# A nanobody against a bacterial methylated-DNA–protein-cysteine methyltransferase

The surface covered by this nanobody combines a helix bearing exposed tryptophans, a loop rich in glutamate, and a strand and adjoining loop that present leucine and proline. The polar C-terminal tail lies alongside. The target is a bacterial methylated-DNA–protein-cysteine methyltransferase, a DNA repair enzyme.

Target sequence: MQHMVDYLSPVGMIEITGTEDAICSIMFSEREEIEHRVQENTPSVVQDCYHQLIEYFNGARKVFTFPIWNAGTPFQKNVWSALTSISFGETATYKEIAVAIGNEKSIRAVGNANGKNKLNIVVPCHRIIGSNGKLTGYGGGLWRKEWLLQHENVLTNKENNKN

Starting nanobody sequence: QWQLVESGGGLVQAGGSLRLSCTASGFTFSRYYMGWYRQTAGNEREWVALITRSGSTGYADSVKGRFTISRDNAKNTVYLQMNSLKPEDTAVYYCTAADTDSSSSGSGIYWGQGTPVTVSS

In silico complex, binder last:
């Protein structure tokens, strides 16, 4: 049985789904109203994820400790596993991930697998950038990717423009 | 060209109140999520509050119940009403705007220059 909790975060609505054993998804949503709140019967795993995300956005947490369940092909799982080794405040290129999984010619497939990640932030697909340093492709939109990277001190903030 | 201009910061005694304002220009204000961050000396910037296009709000736990974010789309202005201020609220407060619509490579997050707030004991 899956339970859902909504978190209206600095990057908009985050929908958390999980079972009593693991988090199944952390997805960005265009919904603006909270519909699913933490309740007494919400599994402790889901409550942990909710609170750890709050701590991440407050700047107090850089590493997540709740269990996850990541459904996908063996190739996708290899990509997502390699993503989890990119620390807070660091980035990697798609080529570097392809090399790390032992298939240096698989850059496009790595990009596709990165885009199918359902566990945003915790599996840090936002930390993958193009070899030219550009922020290309993000399922939650480039504004969320830019925000997360600024939050992690990877990018500098945009300043007011001159009139 | 876009611009975010904060105002309303200053010195206030603990238990007091301040109202910060942020006026935006150069983009379609009603399309943006607006927000506030703060930065204390020697620390990273801390998220404070968010208001969506439809007016839904989110707050950091440290300010919930004391701070209220609101927006006036006719004036292109977002506000932060800060009540029951504590010395730990002392920070530079930054206005933010995030384009949440279908983004090209030019969309992202915009930051103001900040307005200092000092809460004395």
């Amino acid at each position: 049985m899956q339970h859902m909790v909504d978190y209206l975060s600095p990057v908009g609505m985050i929908e958390i789904t999980g079972t009593e054993d693991a988090i199944c998804s952390i997805m960005f949503s265009e919904r603006e109203e909270i519909e699913h709140r933490v309740q007494e019967n919400t599994p402790s795993v889901v409550q942990d994820c909710y609170h750890q995300l709050i701590e991440y956005f407050n700047g107090a947490r850089k590493v997540f400790t709740f269990p996850i369940w990541n459904a996908g092909t063996p190739f996708q799982k290899n990509v997502w596993s390699a993503l989890t080794s990119i620390s807070f405040g660091e980035t990697a290129t798609y080529k570097e991930i392809a090399v790390a999984i032992g298939n240096e010619k698989s850059i496009r497939a790595v990009g596709n697998a990165n885009g199918k990640n359902k566990l945003n932030i915790v599996v840090p697909c936002h930390r993958i950038i193009g070899s030219n340093g550009k922020l290309t492709g993000y399922g939650g939109g480039l504004w969320r990717k830019e925000w997360l990277l600024q939050h992690e001190n990877v990018l500098t903030n945009k300043e007011n423009n001159k009139n | 060209q876009w611009q975010l201009v904060e105002s309303g910061g200053g010195l206030v005694q603990a238990g007091g109140s301040l109202r910060l304002s942020c006026t935006a220009s150069g983009f379609t204000f009603s399309r943006y999520y607006m927000g506030w961050y703060r930065q204390t000396a020697g620390n990273e910037r801390e998220w404070v509050a968010l208001i969506t296009r439809s007016g839904s709000t989110g707050y950091a736990d440290s300010v919930k119940g004391r701070f209220t974010i609101s927006r006036d789309n006719a004036k292109n202005t977002v506000y932060l009403q800060m009540n029951s201020l504590k010395p730990e609220d002392t920070a530079v407060y930054y206005c933010t705007a995030a384009d949440t619509d279908s983004s090209s490579s030019g969309s992202g997050i915009y930051w103001g220059q900040g307005t200092p707030v000092t809460v004395s004991s």

Residues are numbered sequentially along each chain, not by an antibody convention. All structures here are computed, and every statement about binding is a prediction from a modelled interface rather than a measurement.

In the starting model, the binder's CDR2 and Y33 of CDR1 gather around target E32. CDR3 and framework residue Y37 cover target W143 and W147, while the binder's N-terminus and W111 run along the target's tail. This design is the initial running best.

## 1. A98Y

The A98Y variant is predicted to bind about as well as the running best. In CDR3, alanine 98 rests against target W143, and the much larger tyrosine has the same partner. Elsewhere, binder R53 gains a backbone hydrogen bond to target E32, binder Y33 leaves target G12, and contacts with the tail are reshuffled. Gains and losses may cancel, and the starting design stays.

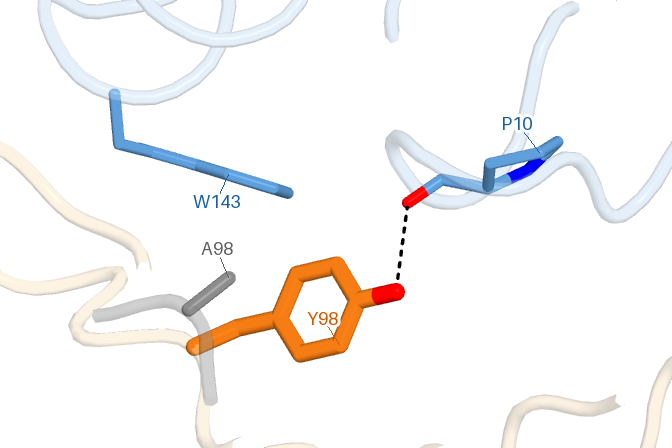
A98Y beside target P10 and W143, with the old side chain in gray, the new one in orange and target residues in blue. Here and below, any dashes link polar atoms that lie close in one sampled model; the text counts only contacts that most of the models share.

## 2. S54R and I109A

With S54R and I109A in place, the binder is predicted to fall far short of the running best. Serine 54 in CDR2 hydrogen-bonds to target E32 through both backbone and side chain, and isoleucine 109 in CDR3 lies against target W147. The candidate cannot be placed reliably on the target. Arginine may crowd a close polar fit despite its complementary charge, and alanine offers less nonpolar surface, but the effects cannot be separated.

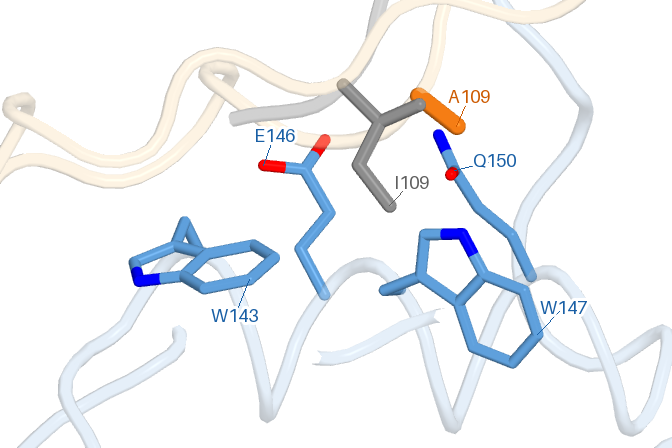
I109A with target W143, E146, W147 and Q150.

## 3. T52I

If T52I is made, binding is expected to be poorer. Threonine 52 in CDR2 touches target L8 and E32 and hydrogen-bonds to the latter. Isoleucine keeps the branched shape but has no hydroxyl. The variant's position is uncertain, so the loss of a partner for the carboxylate is only an inferred cause.

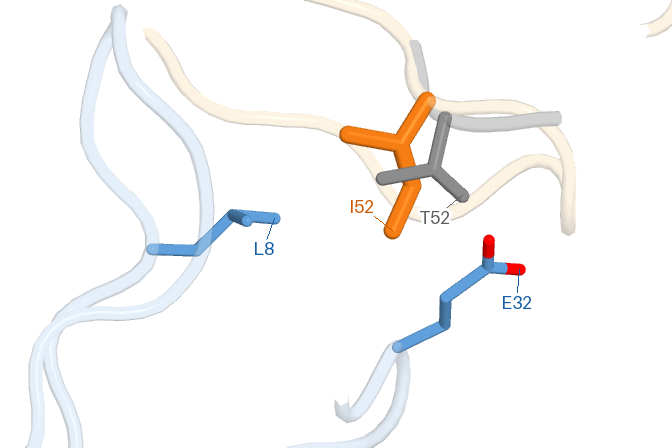
T52I near target L8 and E32.

## 4. R53H

In this binder, R53H reduces predicted binding. Arginine 53 in CDR2 forms a salt bridge with target E32. No dependable arrangement emerges for the variant, but histidine is shorter and mostly uncharged at neutral pH, and probably cannot maintain that ion pair.

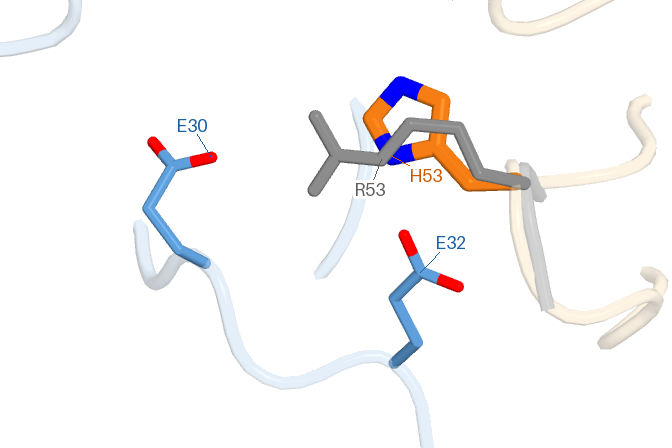
R53H beside target E30 and E32.

## 5. R53K

The R53K variant is computed to be about level with the running best. Lysine only grazes target E32, where arginine makes a salt bridge. Set against the histidine result, this suggests that a flexible positive charge near the acidic loop matters more than the exact pairing. Arginine is retained.

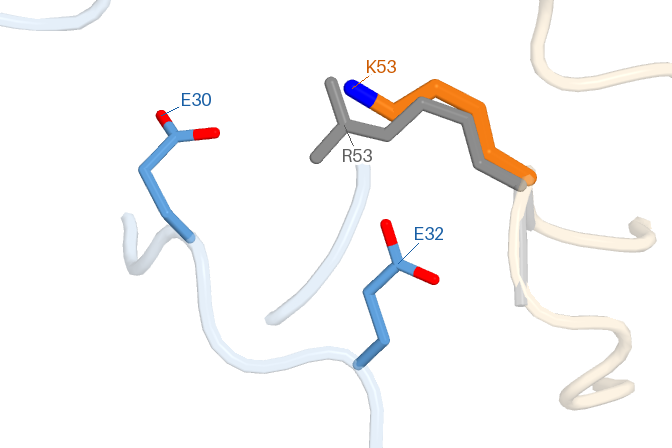
R53K beside target E30 and E32.

## 6. T52H and T100L

With T52H and T100L in place, the modelled binder underperforms the running best by a wide margin. The replacements remove the CDR2 hydroxyl that bonds to target E32 and enlarge a CDR3 residue resting on target W143. Without a trustworthy model of the complex, the cause stays open: the histidine ring may be too bulky, the leucine may fit poorly, or both.

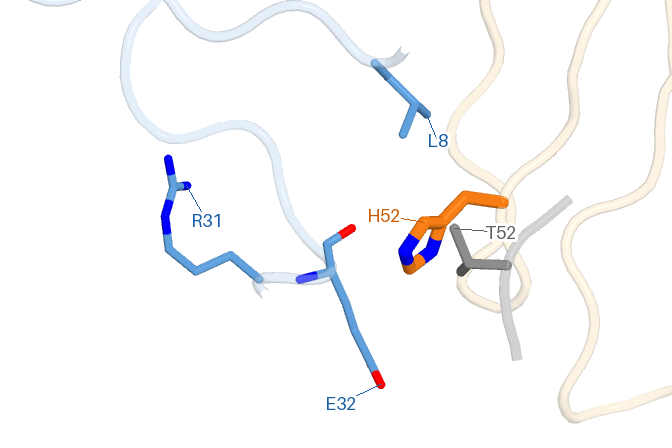
T52H among target L8, R31 and E32.

## 7. T52N

If T52N is made, predicted binding is much poorer. Asparagine can donate hydrogen bonds, as threonine does to target E32, yet the candidate finds no well-defined placement. Together with the isoleucine and histidine candidates, this suggests that the space beside target L8 and E32 suits threonine's particular combination of compact shape and hydroxyl.

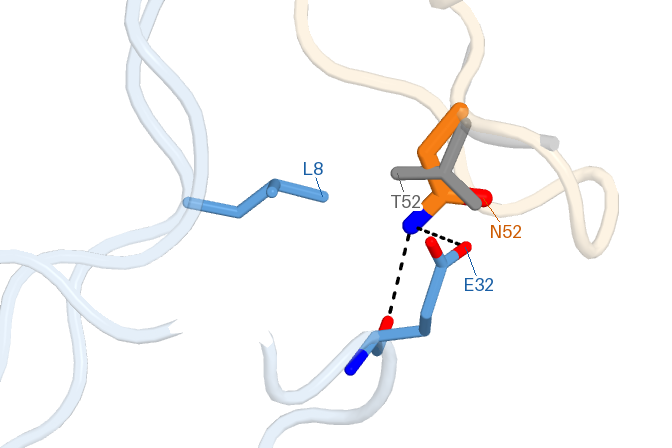
T52N near target L8 and E32.

## 8. Y33R and G108Q

In this binder, Y33R with G108Q sharply reduces predicted binding. Tyrosine 33 in CDR1 spans target G12, E32 and W143 and hydrogen-bonds to E32. Glycine 108 in CDR3 just brushes target W143, E146 and K158. The new contacts cannot be assigned with confidence. Arginine may be a poor substitute for a ring that serves both polar and aromatic neighbours, and glutamine may crowd or stiffen the loop.

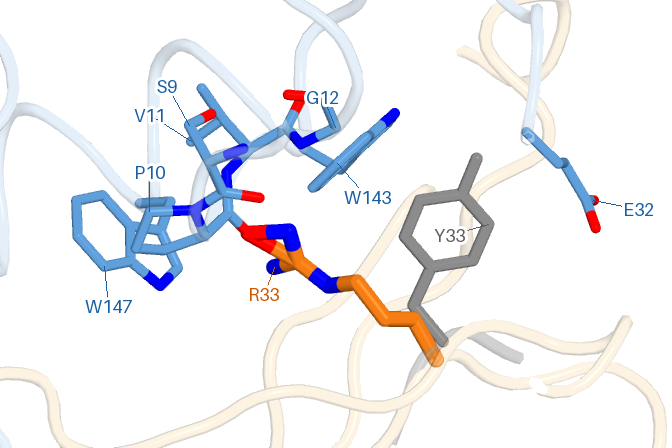
Y33R with surrounding target residues, including G12, E32, W143 and W147.

## 9. G58S and A98Y

The variant carrying G58S and A98Y is predicted to be a much stronger binder than the running best. Glycine 58 in CDR2 hardly reaches target L8, whereas serine packs against it and hydrogen-bonds to its backbone. Tyrosine 98 now covers both target W143 and W147, where alanine meets only W143.

Other contacts change too. Binder W47 reaches target W147, binder D61 hydrogen-bonds to target N58, and binder R53 adds a backbone bond to target E32, while some contacts with the target's tail and G12 lapse. Since A98Y alone makes little difference, the gain appears to need serine 58, either by itself or in cooperation with the tyrosine. Both replacements are carried forward in the new running best.

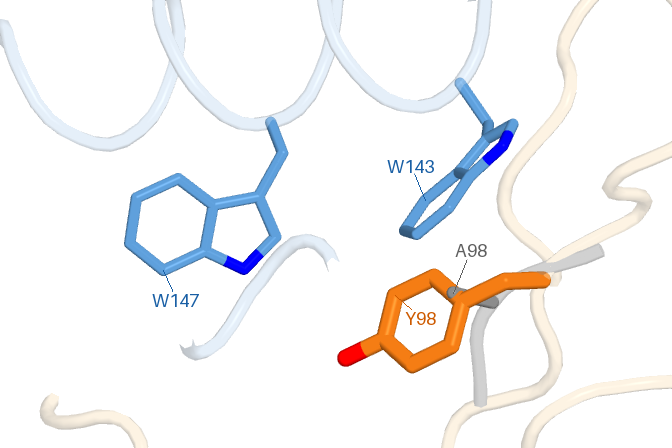
A98Y with target W143 and W147.

## 10. I109L

With I109L in place, the binder is expected to underperform the running best. Isoleucine 109 now lies across target W143, E146 and W147, but leucine touches only W147. The binder gains contacts with target L8 and P10, yet its Y33 and D61 lose their hydrogen bonds and its W47 leaves target W147. The two side chains are isomers, so the position of the branch probably governs the fit against the helix.

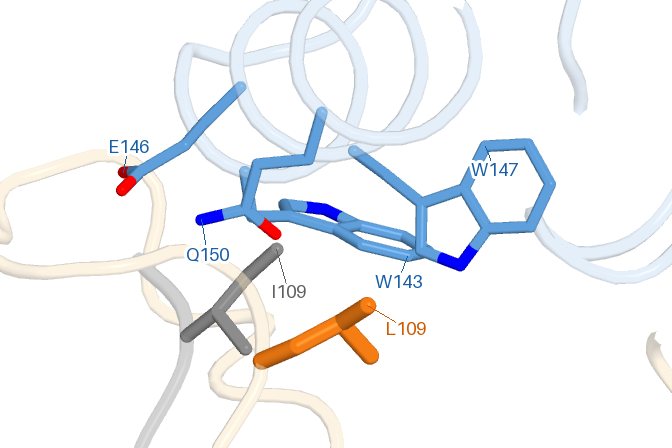
I109L with target W143, E146, W147 and Q150.

## 11. R53Y

If R53Y is made, binding is predicted to be far poorer. In the running best, arginine 53 holds target E32 by a salt bridge, a backbone hydrogen bond and packing. The tyrosine variant has no reliably modelled orientation. As with histidine, a ring replaces a flexible cation, which strengthens the inference that this position needs positive charge.

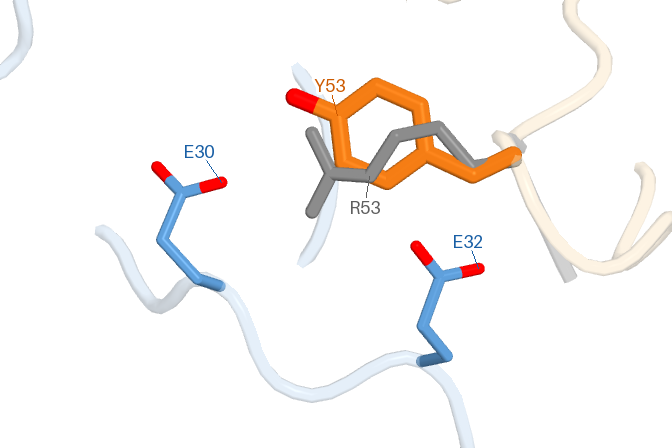
R53Y beside target E30 and E32.

## 12. G108H and Y110T

In this binder, G108H with Y110T greatly reduces computed binding. The backbone of glycine 108 hydrogen-bonds to target E146, while tyrosine 110, also in CDR3, has no persistent target contact. How the variant would dock is unclear. A side chain at 108 may obstruct the approach to the helix, or the tyrosine may support the loop's shape.

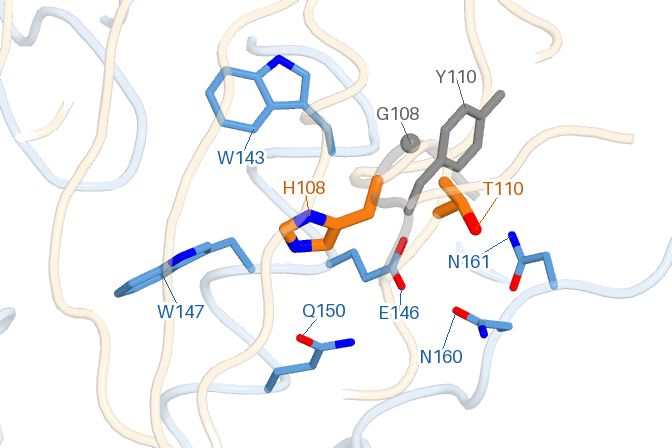
G108H and Y110T, laid onto the earlier design's pose, near target W143, E146, W147, Q150, N160 and N161.

## 13. Y98W

The Y98W variant is predicted to be a far weaker binder than the running best. Tyrosine 98 sits against target W143 and W147, and with tryptophan no convincing complex emerges. Alanine and tyrosine are both accommodated here, so the broader double ring may exceed the available space.

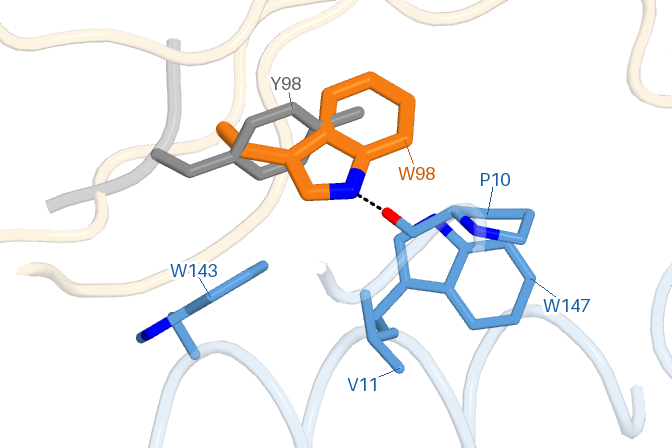
Y98W among target P10, V11, W143 and W147.

## 14. T57A

With T57A in place, the binder is predicted to outbind the running best. Position 57 in CDR2 makes only glancing contact with target L8, whether it holds threonine or alanine, so the contacts do not explain the gain. T57A joins G58S and A98Y in the running best.

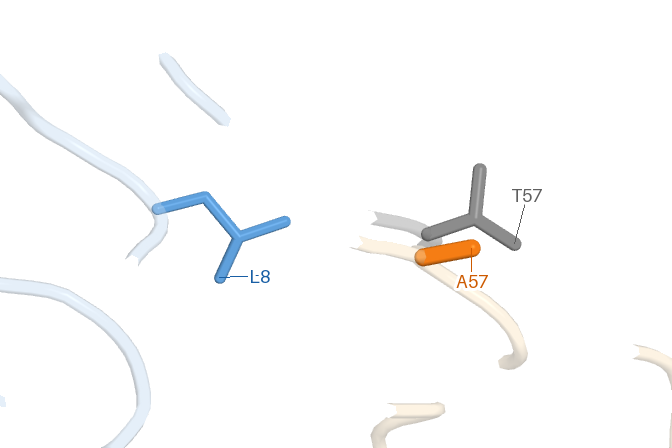
T57A near target L8.

## 15. S56M and T100E

If S56M and T100E are made, binding is expected to be much poorer. Serine 56 in CDR2 hydrogen-bonds to target E33 and the backbone of E32; methionine touches both, and L8, but makes neither bond. Threonine 100 rests on target W143, whereas glutamate brings a negative charge close to target E30.

Binder L50 and S54 gain some packing, but binder Y33 and R53 each lose a contact with target E32. Lost hydrogen bonds and charge repulsion are both plausible causes, and neither replacement is kept.

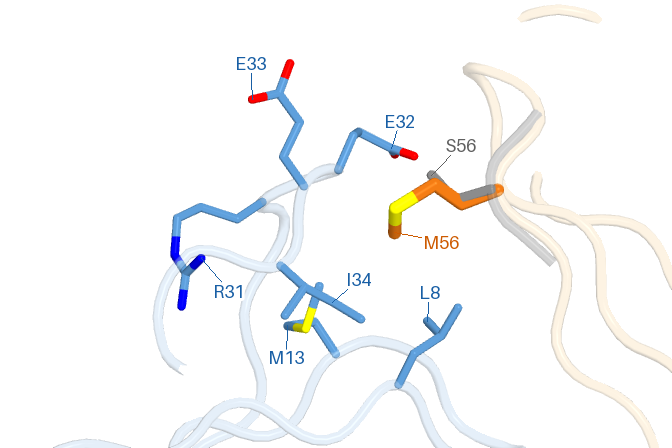
S56M with nearby target residues, including L8, E32 and E33.

## 16. S56R and D99K

In this binder, S56R with D99K strongly reduces predicted binding. Arginine 56 keeps serine's hydrogen bond to the backbone of target E32, forms a salt bridge with E33 and touches L8. Position 99 in CDR3 only skims target W143 before and after.

Although these local contacts look favorable, the whole binder shifts. It gains packing through L50 and D61, but its Y37 loses both hydrogen bond and packing with target W147, and its Y33 no longer rests on target E32. Those losses may outweigh the new ion pair, though either replacement could cause the shift. The running best is unchanged.

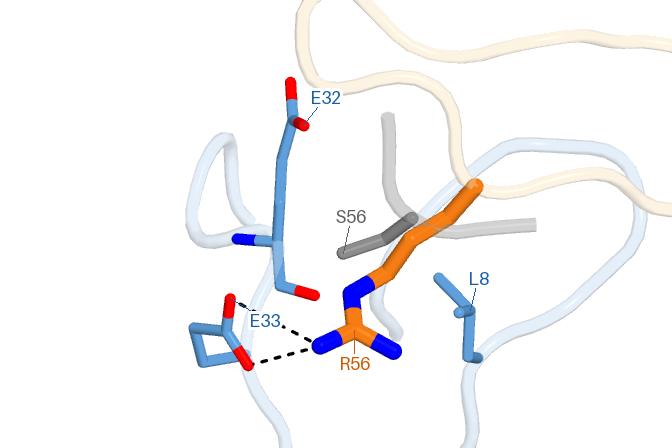
S56R near target L8, E32 and E33.

## What this target wants from a binder

The best design overall is candidate 14, carrying T57A, G58S and A98Y. It is predicted to bind far better than the starting design, and its interface is modelled with moderate confidence.

Final nanobody sequence: QWQLVESGGGLVQAGGSLRLSCTASGFTFSRYYMGWYRQTAGNEREWVALITRSGSASYADSVKGRFTISRDNAKNTVYLQMNSLKPEDTAVYYCTAYDTDSSSSGSGIYWGQGTPVTVSS

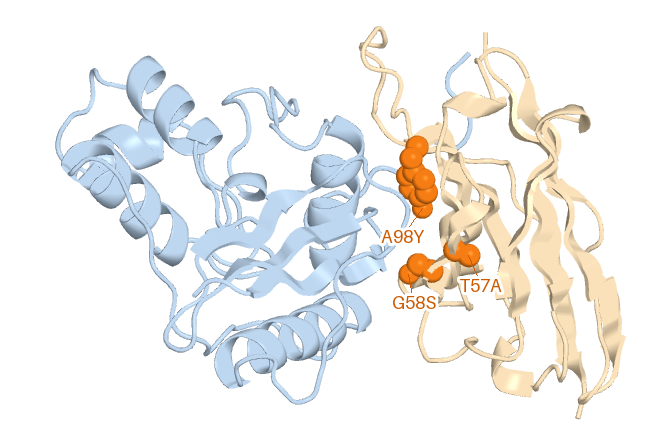
The whole final complex, with the target in pale blue, the binder in pale orange and the side chains that differ from the start as orange spheres.

At the target's acidic loop, the predictions favor small hydroxyl-bearing side chains around a flexible cation. Binder T52, S54 and S56 supply hydrogen bonds to target E32 or E33, and binder R53 pairs with target E30 and E32. Lysine is tolerated at 53 in the starting design, but histidine and tyrosine fare worse, as do isoleucine and asparagine at 52. Beside the target's strand, the preferred binder residues are alanine at 57 and a serine at 58 that bonds to the backbone of target L8.

At target W143 and W147, the predictions favor closely fitted aromatic and branched side chains: binder Y33, Y37, W47, Y98, T100 and I109. Shape appears critical, since even tryptophan at 98 or leucine at 109 lowers predicted binding.

Evidence from paired replacements is less certain, but it argues against long side chains at binder positions 54 and 56, a negative charge at 100, and giving up Y33 or G108. It also cautions against adding positive charge merely because the target is acidic here: every candidate that introduces an arginine is predicted to bind much more weakly.